The target was the cellobiose-specific IIA component of a sugar-importing phosphotransferase system from Bacillota.

Target sequence: MEGIELICFKMISHCGSAKSSFIESLEESRNGHFDKAQHLIRSGNDELTRGHKYHAELLTQEANNNLDAISLLLIHAEDQLMNTETVKIMAEEFLENYKMKSCSEVETV

The binder was a nanobody, numbered sequentially along its chain, as was the target.

Starting sequence: QVQLVESGGALVQPGGSLRLSCAASGFTVSKELMRWYRQAPGKEREWVAGMLGILDVISYEDSVKGRFTISRDDARNTVYLQMNSLKPEDTAVYYCNVNLLIDYWGQGTQVTVSS

Predicted structure:
């Protein structure tokens, strides 16, 4: 039963932390630290799950007609969630890509 | 280069007050998501307060609402945490955080609330 402003702030905050972990995993993947990169992806997923929990509260408020007007804060919360999902997909794909490149380089010689 | 430097941590009596400072460089505090976290011995780091500068939104963890105030001084590029009515359970290392593309952390400043 938190206010809309707090729900949006929590979404933004958790999504920011998730995105940080996903971006750090990209660096670790590029450097061949695949176990660390996977740990960072799991950590980012945990934070993103918390962001989605608040997003579910926001959707409940909309269904109950408690979102009378669209605000910049609401728009920002939604765009941060989507942005973080995109970064997650890239982190997962690049981890797999760098793992495959590491194997292939050994075989080529 | 992004840097955060916390200061102002001290030993205080219960009921006392402290003001923590987080001097920032490499970015503009008024435009970013600035957060205070704390970590007590044997506990996980926990969020305390946050300020989303571009929208002027401020939020607090429930246990500090009404006692703690986050603020900033744009001329000094510094974020503050005013802590009033301090309790022993507020004892922790306090960290300043900025969320840019990734999280940046300061070194932390120790706050101890004890008789």

The site lay on the target's helices. One stretch supplied E5, L6, F9, K10, I12, S13, G16, S17, K19, S20, I23 and E24, and another supplied L72, L73 and H76. Hydrophobic side chains clustered around F9, while glycine and serines formed a flatter, more polar strip from S13 to S20.

All structures and outcomes here were computed, and statements about binding reflect predicted interface quality with no experiment behind them. Each mutant was compared with the parent sequence, meaning the best design up to that point.

The model suggested that D to S at position 103 left affinity far lower than before. In the parent sequence, this CDR3 aspartate rested against target S20 and hydrogen-bonded to it through its own backbone. The mutant could not be placed on the target with confidence. Serine keeps the backbone groups, so the loss pointed to the side chain, which may have helped hold the loop in position.

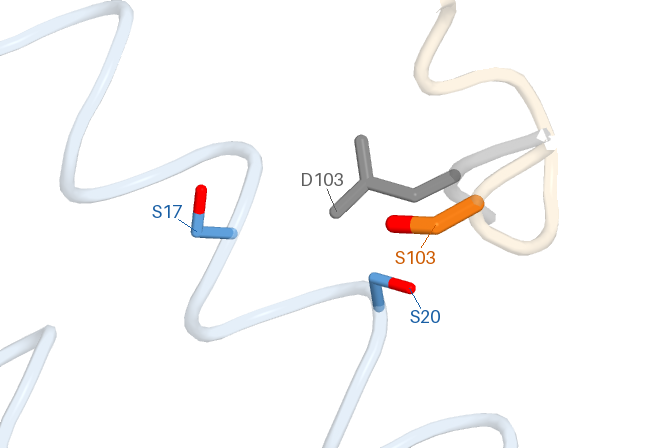
D to S at position 103, overlaid on the parent's pose near target S17 and S20, with the old side chain gray, the new one orange and target residues blue. In every panel, a dashed line is a polar contact in that particular model; the text counts only contacts that most of the models share.

The edit I to Q at position 102 severely compromised predicted affinity. This CDR3 isoleucine had leaned on target S20 and I23, and with glutamine no reliable complex emerged. A flexible side chain ending in a polar amide was probably a poor partner for the hydrocarbon surface of I23.

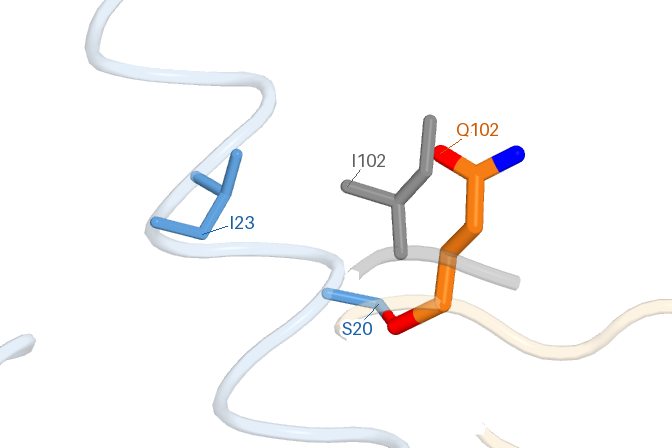
I to Q at position 102, with target S20 and I23.

Introduced into this binder, G to D at position 50 was a major setback for predicted binding. The glycine, in CDR2, had only grazed target F9, and the mutant's placement was uncertain. Slight contact need not mean spare room: having no side chain may have been what let the aromatic ring come close.

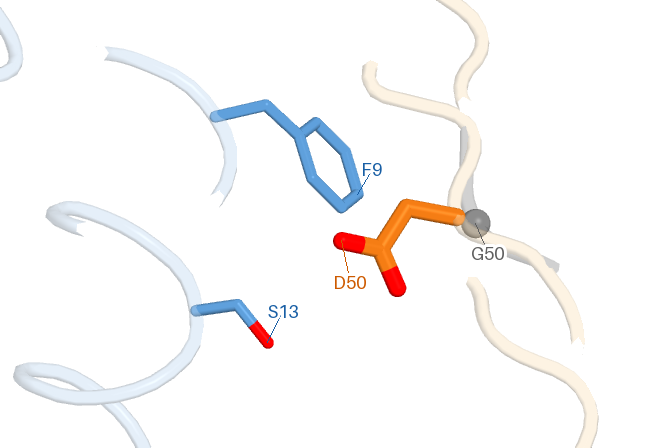
G to D at position 50, overlaid on the parent's pose, with target F9 and S13.

The mutant with L to F at position 52 behaved in the model as a badly compromised binder. The CDR2 leucine had sat against target F9, whereas phenylalanine gave no dependable binding mode. Two aromatic rings can pair well, but the larger, rigid side chain presumably did not fit the space that leucine filled.

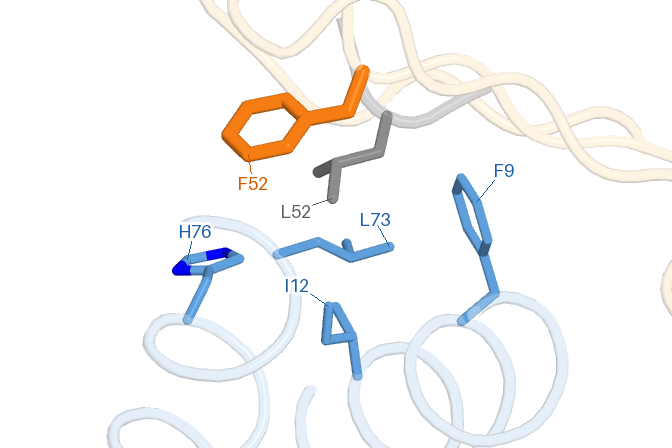
L to F at position 52, with target F9, I12, L73 and H76.

Per the model, G to L at position 50 probably lowered affinity by a wide margin. Where glycine had brushed target F9, leucine offered a chemically suitable partner, yet no trustworthy complex formed. Since a hydrophobic residue failed as a charged one had, crowding seemed the likelier cause.

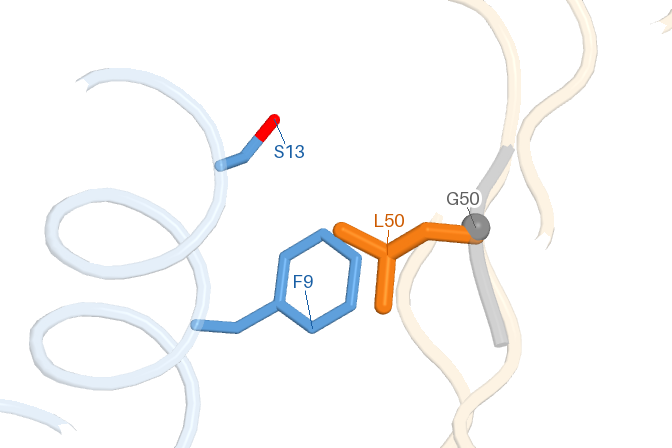
G to L at position 50, overlaid on the parent's pose, with target F9 and S13.

The model suggested that D to N at position 103 left affinity far below that of the parent sequence. Aspartate's contact and backbone hydrogen bond with target S20 gave way to an uncertain arrangement. Asparagine has nearly the same shape but, like serine, no charge. That implicated the carboxylate, although the contacts showed no salt bridge to the target that would explain it.

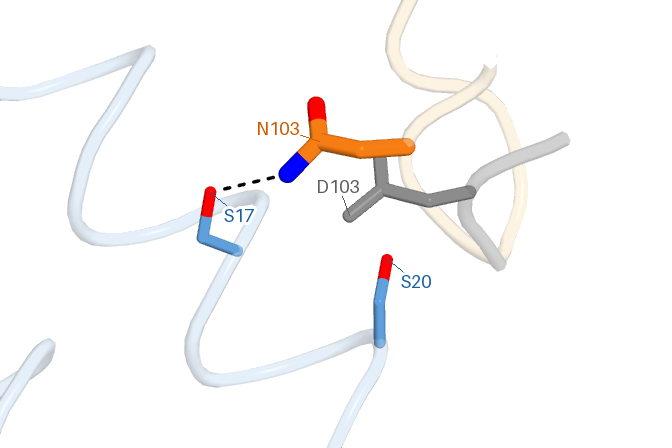
D to N at position 103, with target S17 and S20.

The edit G to I at position 50 cut predicted affinity sharply. Glycine had lain at the edge of target F9, and with isoleucine the model found no convincing fit. Isoleucine branches right beside the backbone, which would be awkward if the two proteins approached closely here.

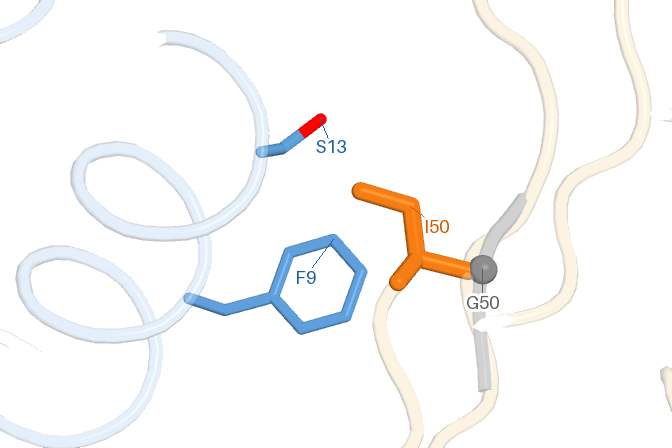
G to I at position 50, overlaid on the parent's pose, with target F9 and S13.

Introduced into the parent sequence, L to D at position 52 was a large setback for modelled binding. Leucine's contact with target F9 was exchanged for a complex too uncertain to interpret. Burying a carboxylate against a hydrophobic patch is costly. Taken with the phenylalanine result, this suggested that the position needed both nonpolar character and the right size.

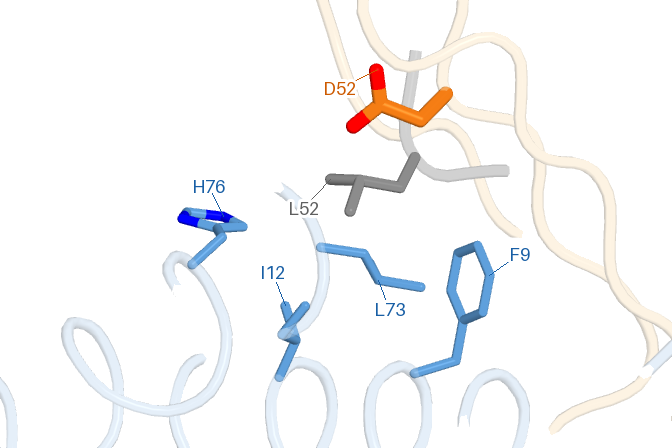
L to D at position 52, with target F9, I12, L73 and H76.

The mutant with R to L at position 35 behaved as a much weaker binder in the prediction. This CDR1 arginine had hydrogen-bonded to the backbone of target S13 and to the side chains of S13 and S17. The leucine version had no well-defined position on the target. Leucine is shorter and cannot donate side-chain hydrogen bonds, so the edit probably removed a polar anchor.

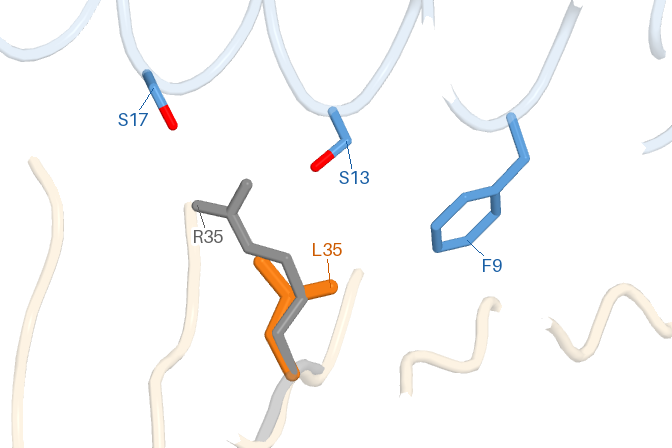
R to L at position 35, overlaid on the parent's pose, with target F9, S13 and S17.

Per the model, T to A at position 28 probably boosted affinity. Neither threonine nor alanine at this CDR1 position touched the target consistently, so the contacts did not explain the gain. An indirect effect on the loop's shape was possible. The edit was kept, and this mutant became the parent sequence.

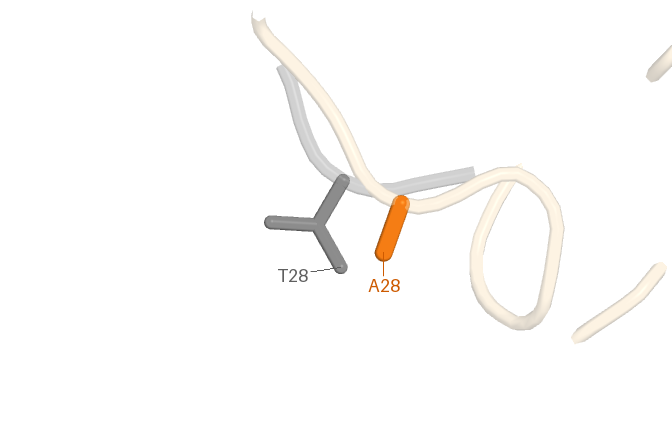
T to A at position 28, with no target residue close enough to be drawn.

The model suggested that L to F at position 101 left affinity much lower than before. In the parent sequence, now carrying A28, this CDR3 leucine lay against target I23. Phenylalanine yielded no credible complex. Both residues are hydrophobic, so the ring's bulk or flat shape was the more plausible problem.

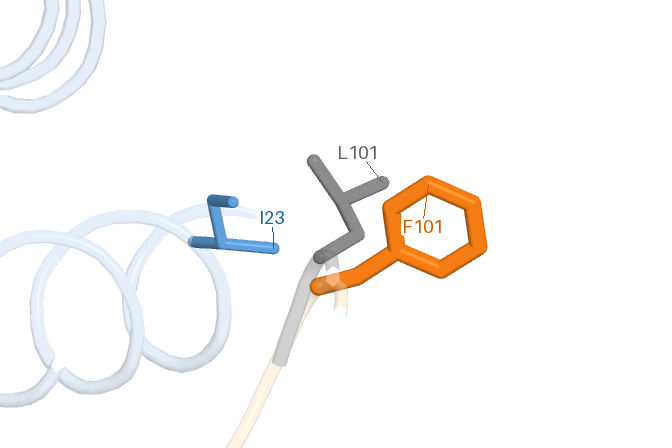
L to F at position 101, with target I23.

The edit L to M at position 100 greatly boosted predicted affinity. Neither residue made a lasting contact with the target, which left the gain without a direct explanation. The position lies in CDR3 among residues that did touch the target, and the flexible, unbranched methionine may have helped that loop settle. M100 joined A28 in the parent sequence.

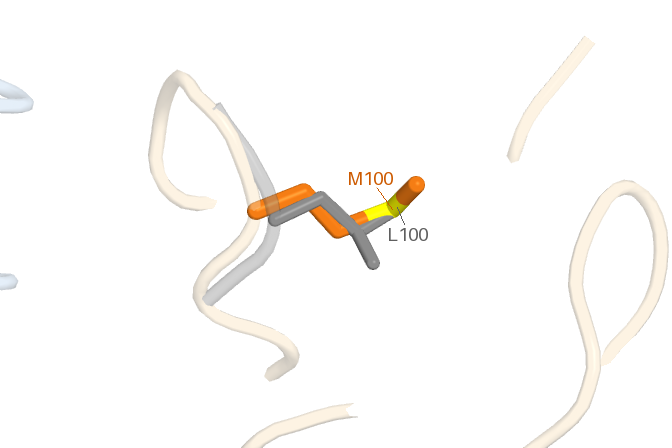
L to M at position 100, with no target residue near enough to be drawn.

Introduced into this binder, L to M at position 33 was a setback for predicted binding. The CDR1 leucine had touched target F9, while methionine reached F9, I12 and S13. The wider reach thus came with a poorer result. Leucine's compact, branched shape may have fitted beside F9 better than a longer chain did, and it was retained.

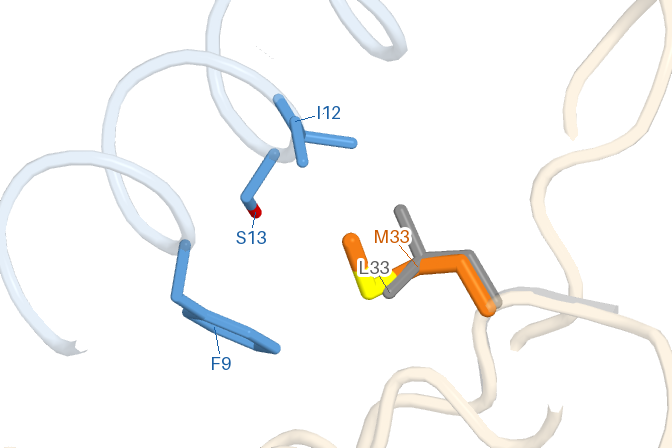
L to M at position 33, with target F9, I12 and S13.

The mutant with L to Y at position 33 behaved in the model as a severely compromised binder. Leucine had nestled against target F9, but with tyrosine the model could not settle on a complex. Methionine had cost something and the much larger tyrosine cost more, consistent with limited space at this position.

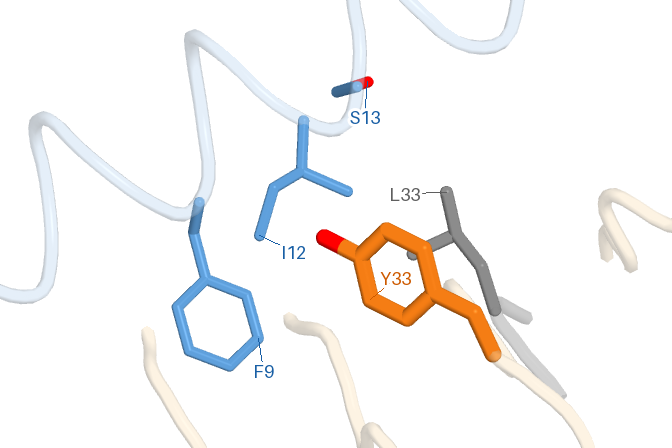
L to Y at position 33, with target F9, I12 and S13.

Per the model, D to N at position 103, now made alongside A28 and M100, probably lowered affinity steeply. Aspartate still met target S20 and formed its backbone hydrogen bond in the parent sequence, and asparagine again left the binding mode unresolved. The gains elsewhere had apparently not made the carboxylate dispensable.

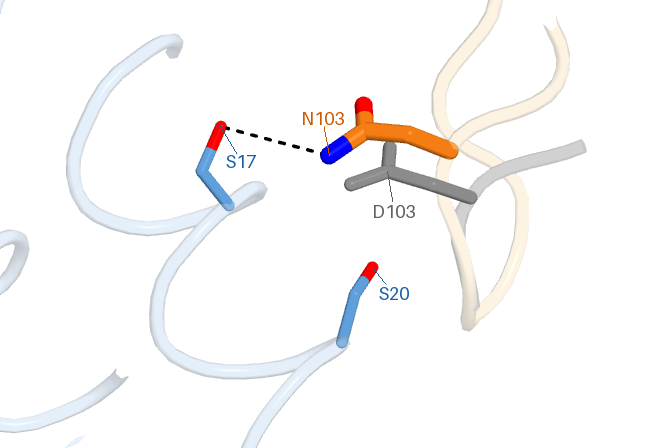
D to N at position 103, alongside target S17 and S20.

The model suggested that I to V at position 102 left affinity about where it was. Isoleucine had touched target S20 and I23, and valine, shorter by one carbon, kept only I23. Set beside the glutamine result, this implied that a branched hydrophobic group against I23 mattered more than reaching S20. With no clear gain, the parent sequence kept isoleucine.

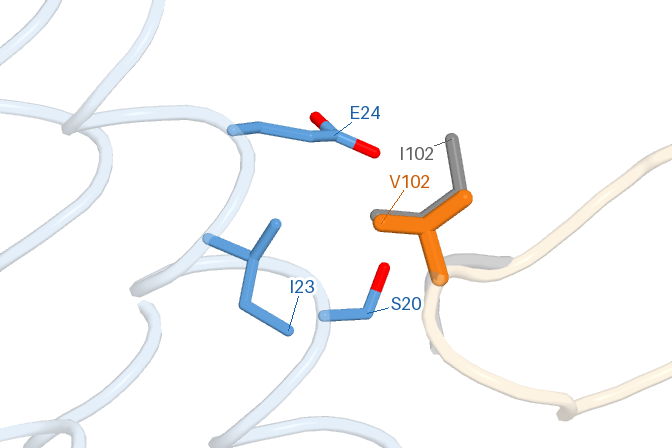
I to V at position 102, with target S20, I23 and E24.

The edit G to K at position 50 heavily compromised predicted affinity. Glycine's glancing contact with target F9 was replaced by no dependable arrangement. Acidic, hydrophobic and basic side chains had now all failed here, so lack of room was the simplest shared explanation.

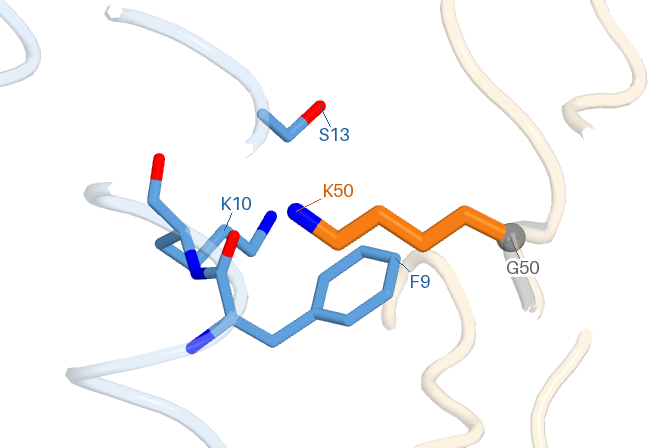
G to K at position 50, overlaid on the parent's pose, with target F9, K10 and S13.

Introduced into the parent sequence, N to H at position 99 was a serious setback for modelled binding. This CDR3 asparagine had lain over target G16 and hydrogen-bonded to its backbone. The histidine mutant could not be positioned reliably. Glycine leaves a helix backbone accessible to a small amide, and the bulkier ring probably could not reproduce that geometry.

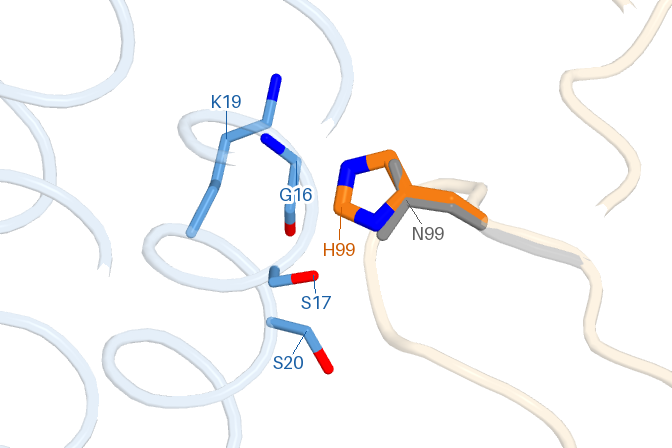
N to H at position 99, overlaid on the parent's pose, with target G16, S17, K19 and S20.

The mutant with L to F at position 55 behaved as an improved binder in the prediction. In the parent sequence this CDR2 leucine touched target L72 and L73. Phenylalanine kept both and reached H76, restoring a contact that leucine had made in the starting design, while binder L52 gained contact with target I12. This patch apparently had room for a ring that could cover the leucines and meet the histidine. The edit was kept.

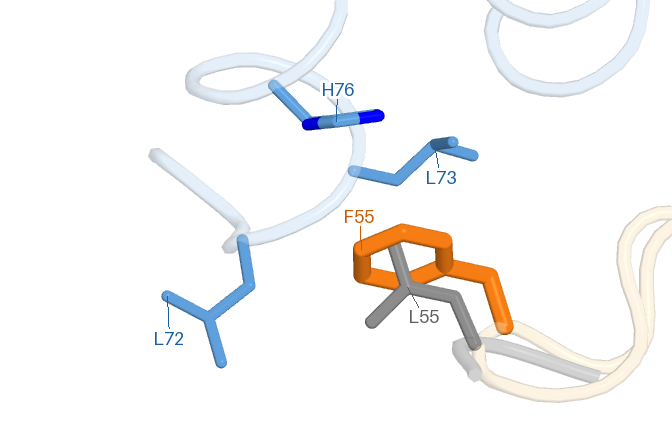
L to F at position 55, with target L72, L73 and H76.

The best design overall combined T to A at position 28, L to M at position 100 and L to F at position 55. Its interface was modelled with confidence, and its predicted binding was far better than that of the starting design.

Final sequence: QVQLVESGGALVQPGGSLRLSCAASGFAVSKELMRWYRQAPGKEREWVAGMLGIFDVISYEDSVKGRFTISRDDARNTVYLQMNSLKPEDTAVYYCNVNMLIDYWGQGTQVTVSS

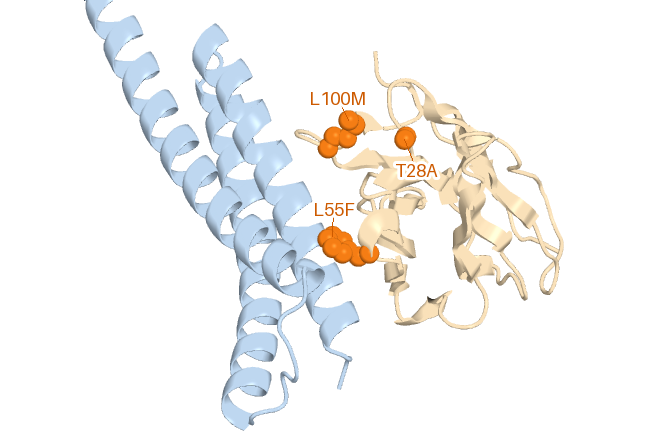
The whole final complex, with the target pale blue, the binder pale orange and the side chains that differ from the start as orange spheres.

Overall, the predictions favored a close hydrophobic fit around target F9, which was surrounded by binder L33, W47, L52, V57 and S59. Leucine was preferred at positions 33 and 52, and glycine at position 50, while W47, V57 and S59 were never varied. An added aromatic ring was favored only at binder position 55, facing target L72, L73 and H76.

Along the serine-rich strip, the predictions favored specific polar partners: binder R35 for target S13 and S17, binder N99 for the backbone of target G16, and binder D103 beside target S20. Target I23 was best served by aliphatic residues, with leucine at binder position 101 and isoleucine or valine at 102. Away from direct contact, binder A28 and M100 were favored for reasons the contacts did not reveal.

The edits to avoid, by these predictions, were adding a side chain at binder position 50, enlarging positions 33, 52, 99 or 101, putting polar groups at 52 or 102, and giving up the arginine at 35 or the aspartate at 103.